# Reshaping a nanobody against a Bacillaceae cytosolic protein

The target is a cytosolic protein from Bacillaceae: MGLKSTLIKLFGNHAETSDTPQDPALKTRYFKVNKDTAYDALYKLFQKKGYDIVAESKDHGEISANIRGKRKMFIVASVIMVQPFRTAIDLTVTVESSLPFDFGYRYRQIQNIYDELKQTLPYITD

The starting nanobody, numbered sequentially along its chain: QVQLQESGGGLVQAGGSLRLSCAASGNPVSRRKMGWYRQAPGKEREFVAAIIGFSYTEYADSVKGRFTISRDNAKNTVYLQMNSLKPEDTAVYYCASNFGEYWGQGTQVTVSS

Folding the sequences together gives this model.
């Protein structure tokens, strides 16, 4: 199942991390572990948070899930080892609502996920 | 940093097909989320298709069933197969990374009736 095009496209219904974002809060976080370790921590975190995992592949470093709540969300997470013991966890979150002004909600979900990952993985500071 | 180069645009009759290519270089994290946008004269740039990671694709409603986005990770290239083209598909098509953080120069697609 892919992301719904209306959630990605028209009203800024998504938030994504990147290496050079305009908003530093959306910078992709890197951890001093290899791919499988980061993937396992992310999978366990998604399970702990009660996310409805709809697809996952350790080989591709990819997990996607539905997040239930007041605002239904869909998340795609990518685990990308760029060097031994330097692994990115990249997040894309869309909100199912068509309301254009819910930017803070998506940002908070990304920050919450990273904050929990930092509790279990050695975070690499820039 | 990411560099993006589109190719494959041109003139085609309605009902025809074109395949656009986007060669991407640079940061592998940034290349994980790729897409196509288009801009017709006098209109805002609009989303066409995206591929996120290995398997997730999304399409604008106006192109669903006619356009297919795909990737070849060995060549670091993203494709847009455009079938059943209509005059309203006429636009400059742009390859983008991270939902428009990085852009190519664009390639013109003109669909004649």
């Amino acid at each position: 199942m892919g992301l719904k095009s209306t959630l990605i496209k028209l009203f800024g219904n998504h938030a994504e991390t990147s290496d050079t974002p305009q908003d530093p809060a959306l910078k992709t976080r890197y951890f001093k572990v290899n791919k499988d370790t980061a993937y396992d921590a992310l999978y366990k975190l998604f399970q702990k948070k009660g996310y409805d995992i709809v697809a996952e592949s350790k080989d591709h470093g990819e997990i996607s899930a539905n997040i239930r709540g007041k605002r239904k969300m869909f998340i795609v997470a990518s685990v990308i080892m760029v060097q031994p013991f330097r692994t990115a966890i990249d997040l894309t979150v869309t909100v199912e609502s068509s309301l254009p002004f819910d930017f803070g909600y998506r940002y908070r979900q990304i920050q919450n996920i990273y904050d929990e990952l930092k509790q279990t993985l050695p975070y690499i500071t820039d | 940093q990411v560099q993006l180069q589109e190719s494959g645009g041109g003139l085609v009759q309605a009902g025809g097909s074109l395949r656009l290519s986007c060669a991407a270089s640079g940061n592998p994290v940034s290349r994980r989320k790729m897409g196509w946008y288009r801009q017709a004269p006098g209109k805002e740039r609009e989303f066409v298709a995206a591929i996120i990671g290995f398997s997730y694709t999304e399409y604008a409603d106006s192109v669903k069933g006619r356009f297919t986005i795909s990737r070849d990770n060995a060549k670091n290239t993203v494709y847009l197969q455009m079938n059943s083209l209509k005059p309203e598909d006429t636009a400059v098509y742009y390859c983008a990374s991270n939902f428009g953080e990085y852009w190519g120069q664009g390639t013109q697609v003109t669909v004649s009736s």

Every structure and every change in binding here is a prediction, and none has been measured.

## CDR3 and its partners in CDR2

We begin with phenylalanine 54 to asparagine, phenylalanine 99 to histidine and glutamate 101 to threonine. The variant ranks far worse, with no reliable placement on the target. Originally, Phe54 in CDR2 rests against the target's His60. In CDR3, Phe99 covers the target's His14, Glu16 and Thr92, while Glu101 hydrogen-bonds to its Ser18 and Thr20. Any of these could be the costly one to disturb.

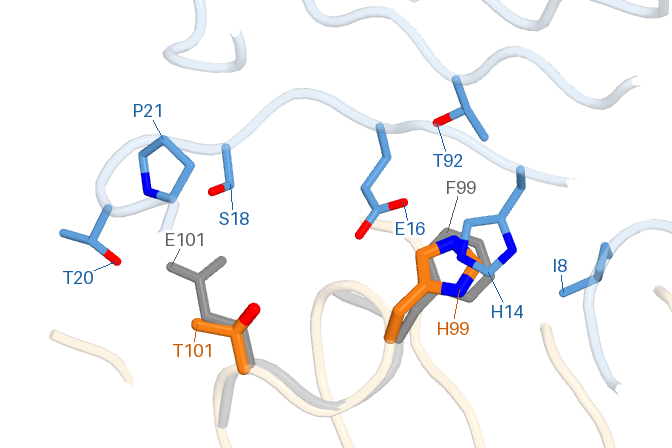
Phenylalanine 99 to histidine and glutamate 101 to threonine, overlaid on the earlier pose near the target's His14, Glu16, Ser18 and Thr20, with old side chains gray, new ones orange and target residues blue. Here and below, any dashes link polar atoms that lie close in one sampled model; the text counts only contacts that most of the models share.

Round two brings glutamate 58 to arginine, tyrosine 59 to isoleucine and phenylalanine 99 to threonine. This is predicted to bind better and becomes the working design. Thr99 trades the ring's broad contact for a hydrogen bond to the target's Glu16. Arg58 just reaches the target's His14, and position 59 stays clear of the surface. Removing an acid near Glu16 might help, but we cannot divide the credit.

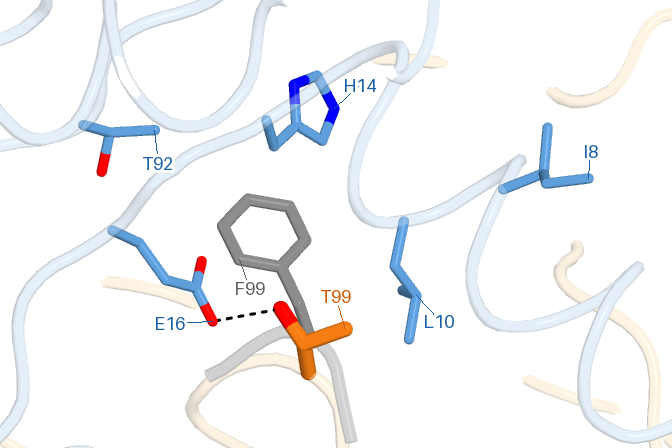
Phenylalanine 99 to threonine, with the target's His14, Glu16 and Thr92.

Next come tyrosine 56 to isoleucine and threonine 99 back to phenylalanine. The pair ranks far worse, and its position is uncertain. Tyr56 in CDR2 had lain against the target's Phe74 and Val76. Since Phe99 docked well in the starting design, suspicion falls on position 56.

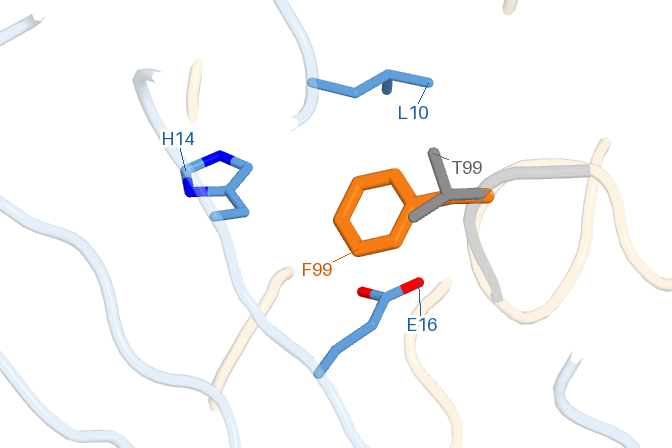
Threonine 99 to phenylalanine, overlaid on the earlier pose beside the target's Leu10, His14 and Glu16.

Round four pairs proline 28 to isoleucine with tyrosine 56 to isoleucine, and is predicted to bind far worse. In CDR1, Ile28 meets the target's Ile80 just as proline did. Ile56 keeps the target's Val76 but loses Phe74, suggesting that a short, branched chain cannot cover what the ring covers.

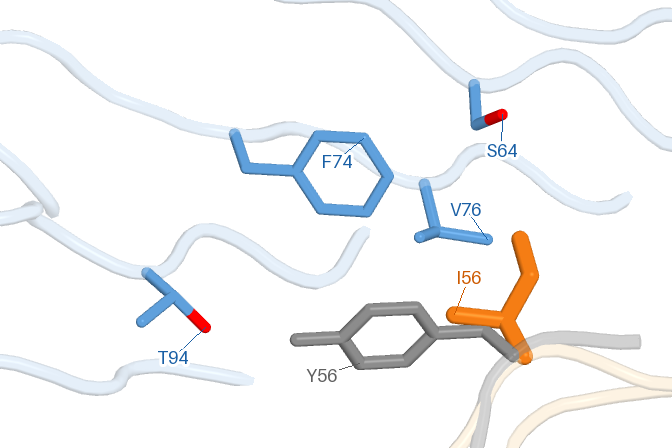
Tyrosine 56 to isoleucine, with the target's Phe74 and Val76.

## Around the target's His60, Ser78 and Val76

Now take arginine 32 to histidine and phenylalanine 54 to leucine. The ranking is about level, so the working design stays. In CDR1, His32 still touches the target's Ser78 and Ile80, but hydrogen-bonds to Asp90 instead of Ser78. Leu54 preserves both the contact with the target's His60 and the backbone hydrogen bond to Glu62, so a ring may be optional here.

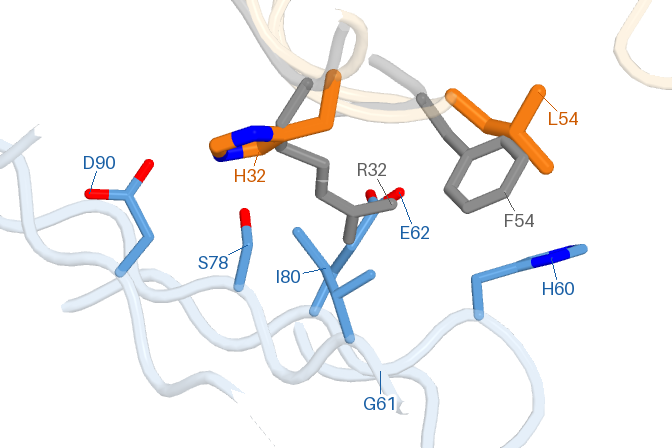
Arginine 32 to histidine and phenylalanine 54 to leucine, with the target's His60, Glu62, Ser78, Ile80 and Asp90.

Round six combines tyrosine 56 to isoleucine, isoleucine 59 to tyrosine and threonine 99 to phenylalanine. It ranks far worse, without a dependable docking. The replacements at 59 and 99 merely restore starting residues, which again points to the loss of Tyr56.

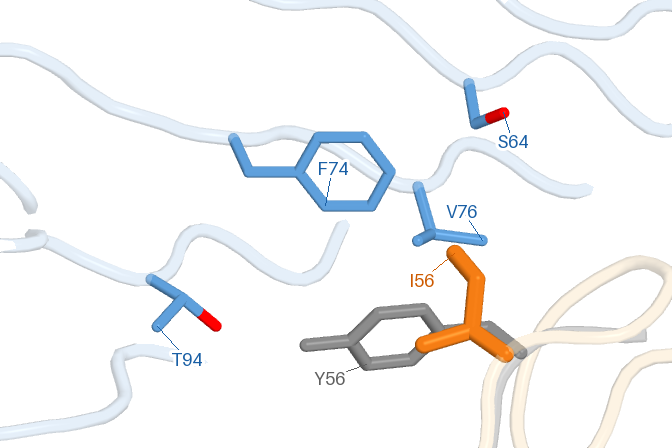
Tyrosine 56 to isoleucine, overlaid on the earlier pose near the target's Phe74 and Val76.

## The target's N-terminal segment

With proline 28 to isoleucine, arginine 58 to glycine and threonine 99 to phenylalanine, the nanobody is predicted to bind better, and we carry all three forward. The pose shifts. Ile28 reaches the target's Val82 as well as Ile80, and Gly58 brushes its Leu7 and Leu10. Phe99 gives up threonine's hydrogen bond and spreads across the target's Leu10, His14, Glu16 and Thr92. Removing arginine may let these nonpolar surfaces approach, though no replacement is isolated. Notice that Ile28 and Phe99 each appeared in earlier setbacks, both times alongside Ile56.

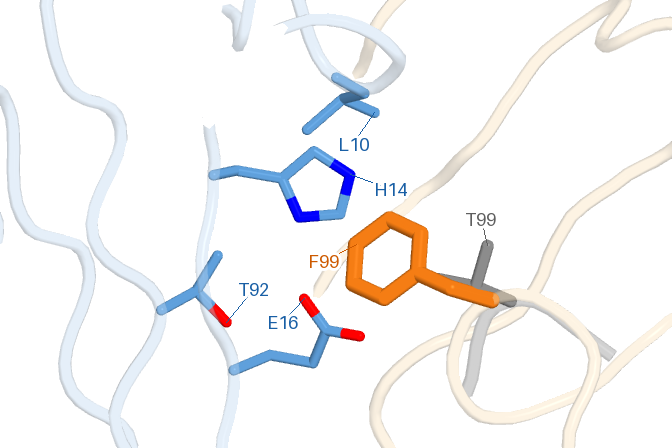
Threonine 99 to phenylalanine, with the target's Leu10, His14, Glu16 and Thr92.

Round eight changes threonine 57 to aspartate, glycine 58 to aspartate and isoleucine 59 to valine. It ranks far worse. This CDR2 stretch had skimmed the target's Thr6, Leu7, Ile8 and Leu10, and those light contacts vanish. Carboxylates are costly to strip of water, which plausibly makes them poor neighbors for this largely nonpolar segment.

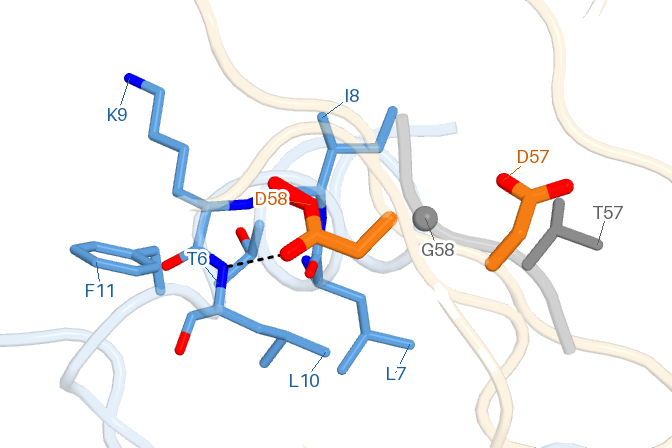
Threonine 57 to aspartate and glycine 58 to aspartate, with the target's Thr6, Leu7, Ile8 and Leu10.

## CDR1 and the target's Asp90

We turn to serine 30 to alanine and lysine 33 to tryptophan. Predicted binding is far worse, and no clear pose emerges. Ser30 only grazed the target's Asp19, whereas Lys33 formed a salt bridge with its Asp90 and a hydrogen bond to the Thr17 backbone. A bulky, neutral indole cannot replace that charged amine, making it the likelier cause.

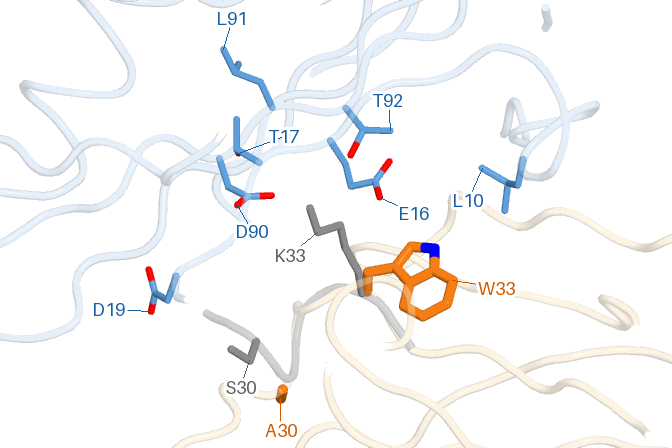
Lysine 33 to tryptophan and serine 30 to alanine, overlaid on the earlier pose near the target's Thr17, Asp19 and Asp90.

Round ten tries arginine 32 to asparagine with tyrosine 102 to serine. It ranks better and becomes the working design. Arg32 had a salt bridge to the target's Glu62 and hydrogen bonds to Ser78 and the backbone of His60 and Gly61. The compact Asn32 bonds to the target's Ser78 and Asp90 and stays against Ile80, while the binder's Lys33 gains a bond to the target's Leu91 backbone. In CDR3, Ser102 drops tyrosine's bond to the target's Thr20. A short amide may fit with less strain, but the contacts alone do not explain the gain.

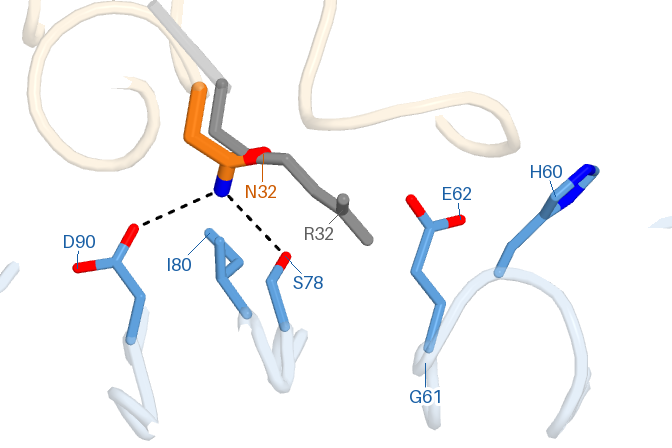
Arginine 32 to asparagine, with the target's His60, Gly61, Glu62, Ser78, Ile80 and Asp90.

## The tip and base of CDR2

Next are phenylalanine 54 to tyrosine, tyrosine 56 to glutamine and glutamate 101 to asparagine. This variant ranks far worse and cannot be placed with confidence. In the working design, Tyr56 lies against the target's Leu7 and Val76, an unpromising setting for polar glutamine. The added hydroxyl at 54, or the loss of Glu101's carboxylate beside the target's Ser18 and Thr20, could also contribute.

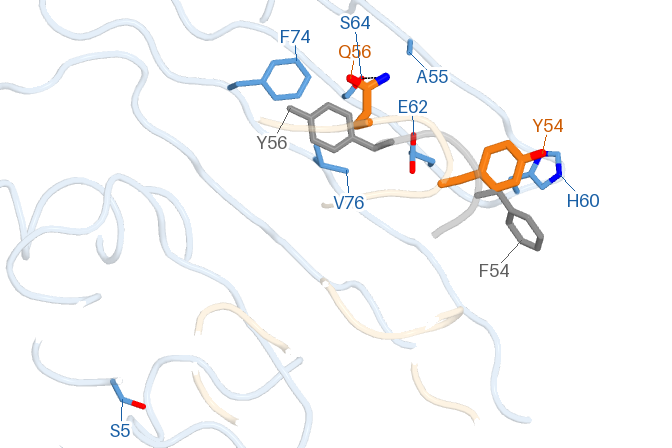
Tyrosine 56 to glutamine and phenylalanine 54 to tyrosine, overlaid on the earlier pose near the target's His60, Glu62 and Val76.

Round twelve makes alanine 50 to leucine, glycine 53 to glutamate and asparagine 98 to leucine. It is predicted to bind far worse, with the docking unresolved. Ala50 had no lasting contact, Gly53 sat near the target's Glu62, and Asn98 lightly met its Glu16, Thr17 and Ser18. Crowding is possible, as is repulsion between the new glutamate and Glu62.

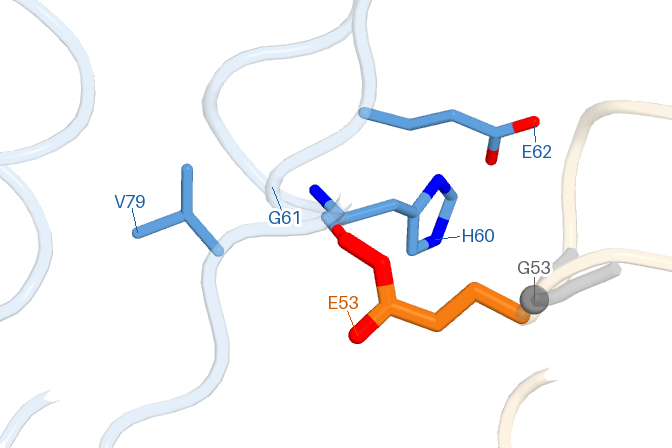
Glycine 53 to glutamate, overlaid on the earlier pose beside the target's His60, Gly61 and Glu62.

What about isoleucine 52 to leucine, tyrosine 56 to histidine and glutamate 101 to aspartate? They rank far worse, leaving no trustworthy pose. Ile52 had nestled against the target's Leu7, Val76 and Thr92, and leucine branches differently. Histidine is smaller and more polar than tyrosine, and aspartate may fall short of the target's Ser18 and Thr20.

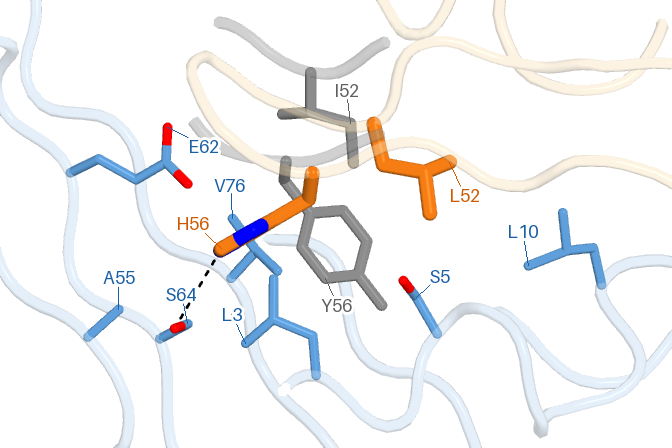
Tyrosine 56 to histidine and isoleucine 52 to leucine, overlaid on the earlier pose near the target's Ser5, Leu10 and Val76.

Round fourteen uses alanine 50 to glycine, phenylalanine 54 to valine and isoleucine 59 to leucine, and is predicted to bind worse. Val54 retains the target's His60 and the backbone bond to Glu62, but no longer rests against Glu62. Gly50 makes no contact, and Leu59 loses a faint one with the target's Ile8. Valine may be too small, or glycine may loosen the base of the loop.

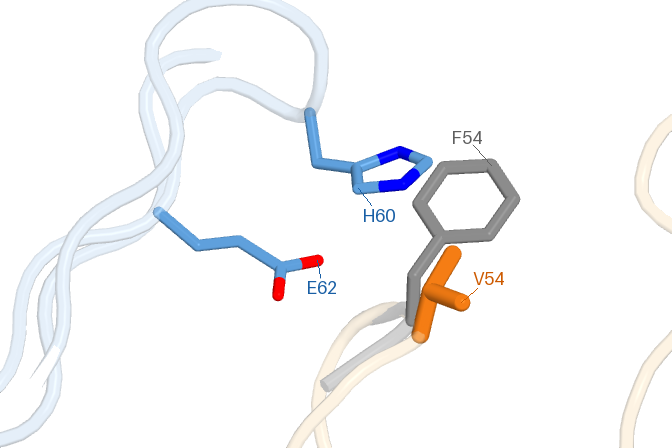
Phenylalanine 54 to valine, with the target's His60 and Glu62.

## Around the target's His14 and Asp19

With threonine 57 to tryptophan and phenylalanine 99 to asparagine, the design ranks far worse and finds no convincing fit. Thr57 had lightly touched the target's Lys4 and Ser5, where tryptophan may lack room. Phe99 had covered the target's Phe11, His14, Glu16 and Thr92. Losing that ring may matter in this pose, although threonine was acceptable in the earlier one.

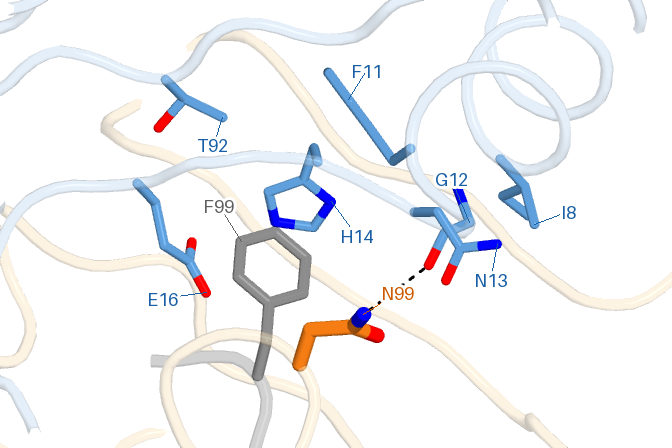
Phenylalanine 99 to asparagine, overlaid on the earlier pose among the target's Phe11, His14, Glu16 and Thr92.

Round sixteen introduces valine 29 to proline, serine 30 to tyrosine and isoleucine 59 to valine. It ranks far worse. Pro29 keeps the target's Ile80 and gains Val82, but leaves Asp19 and Tyr30. The binder's new Tyr30 leans on the target's Asp19 and Thr20, while Val59 loses Ile8. Hydrogen bonds from the binder's Asn27 to Asp19 and Lys33 to Leu91 disappear, suggesting that CDR1 is displaced.

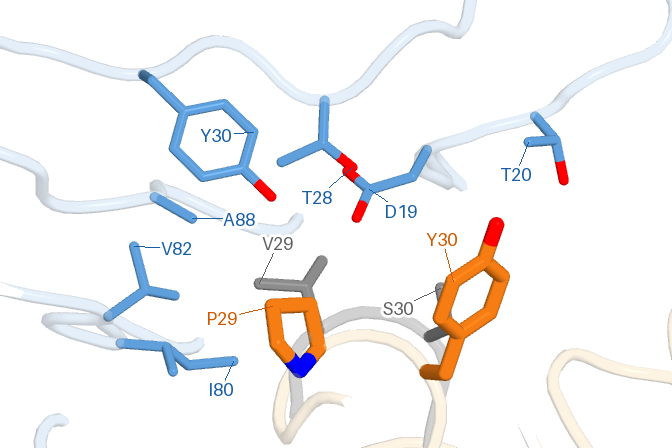
Valine 29 to proline and serine 30 to tyrosine, with the target's Asp19, Thr20, Tyr30, Ile80 and Val82.

## The interface as a whole

The best design comes from round ten. It carries Ile28, Asn32, Gly58, Ile59 and Ser102, with Phe99 restored. It is predicted to bind far better than the start, and its modelled interface is confident.

Its sequence is: QVQLQESGGGLVQAGGSLRLSCAASGNIVSRNKMGWYRQAPGKEREFVAAIIGFSYTGIADSVKGRFTISRDNAKNTVYLQMNSLKPEDTAVYYCASNFGESWGQGTQVTVSS

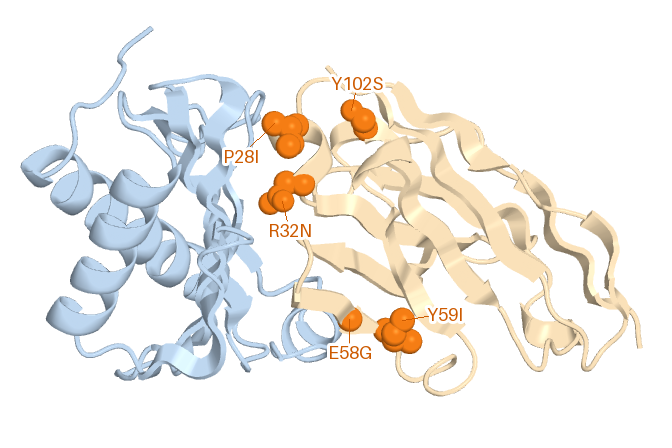
The whole final complex, with the target pale blue, the binder pale orange and side chains that differ from the start as orange spheres.

So what does this target want? Since replacements always came in groups, individual preferences remain inferences. The predictions favor nonpolar cover: Ile28 and Val29 over the target's Ile80, framework Phe47 against its Ile8, and Ile52 and Tyr56 over its Leu7 and Val76. They favor phenylalanine, or perhaps leucine, at 54 beside the target's His60, and in this pose a ring at 99 beside its Phe11 and His14.

Among polar contacts, they favor Lys33 paired with the target's Asp90, and a compact hydrogen-bonding residue at 32 linking Ser78 and Asp90. The binder's Asn27, Ser55 and Glu101 complete the network, meeting the target's Asp19, Glu62, and Ser18 with Thr20, respectively.

The predictions argue against giving up Tyr56, Lys33 or Glu101, adding acids at 53, 57 or 58, putting bulk at 30 or 57, and placing proline at 29.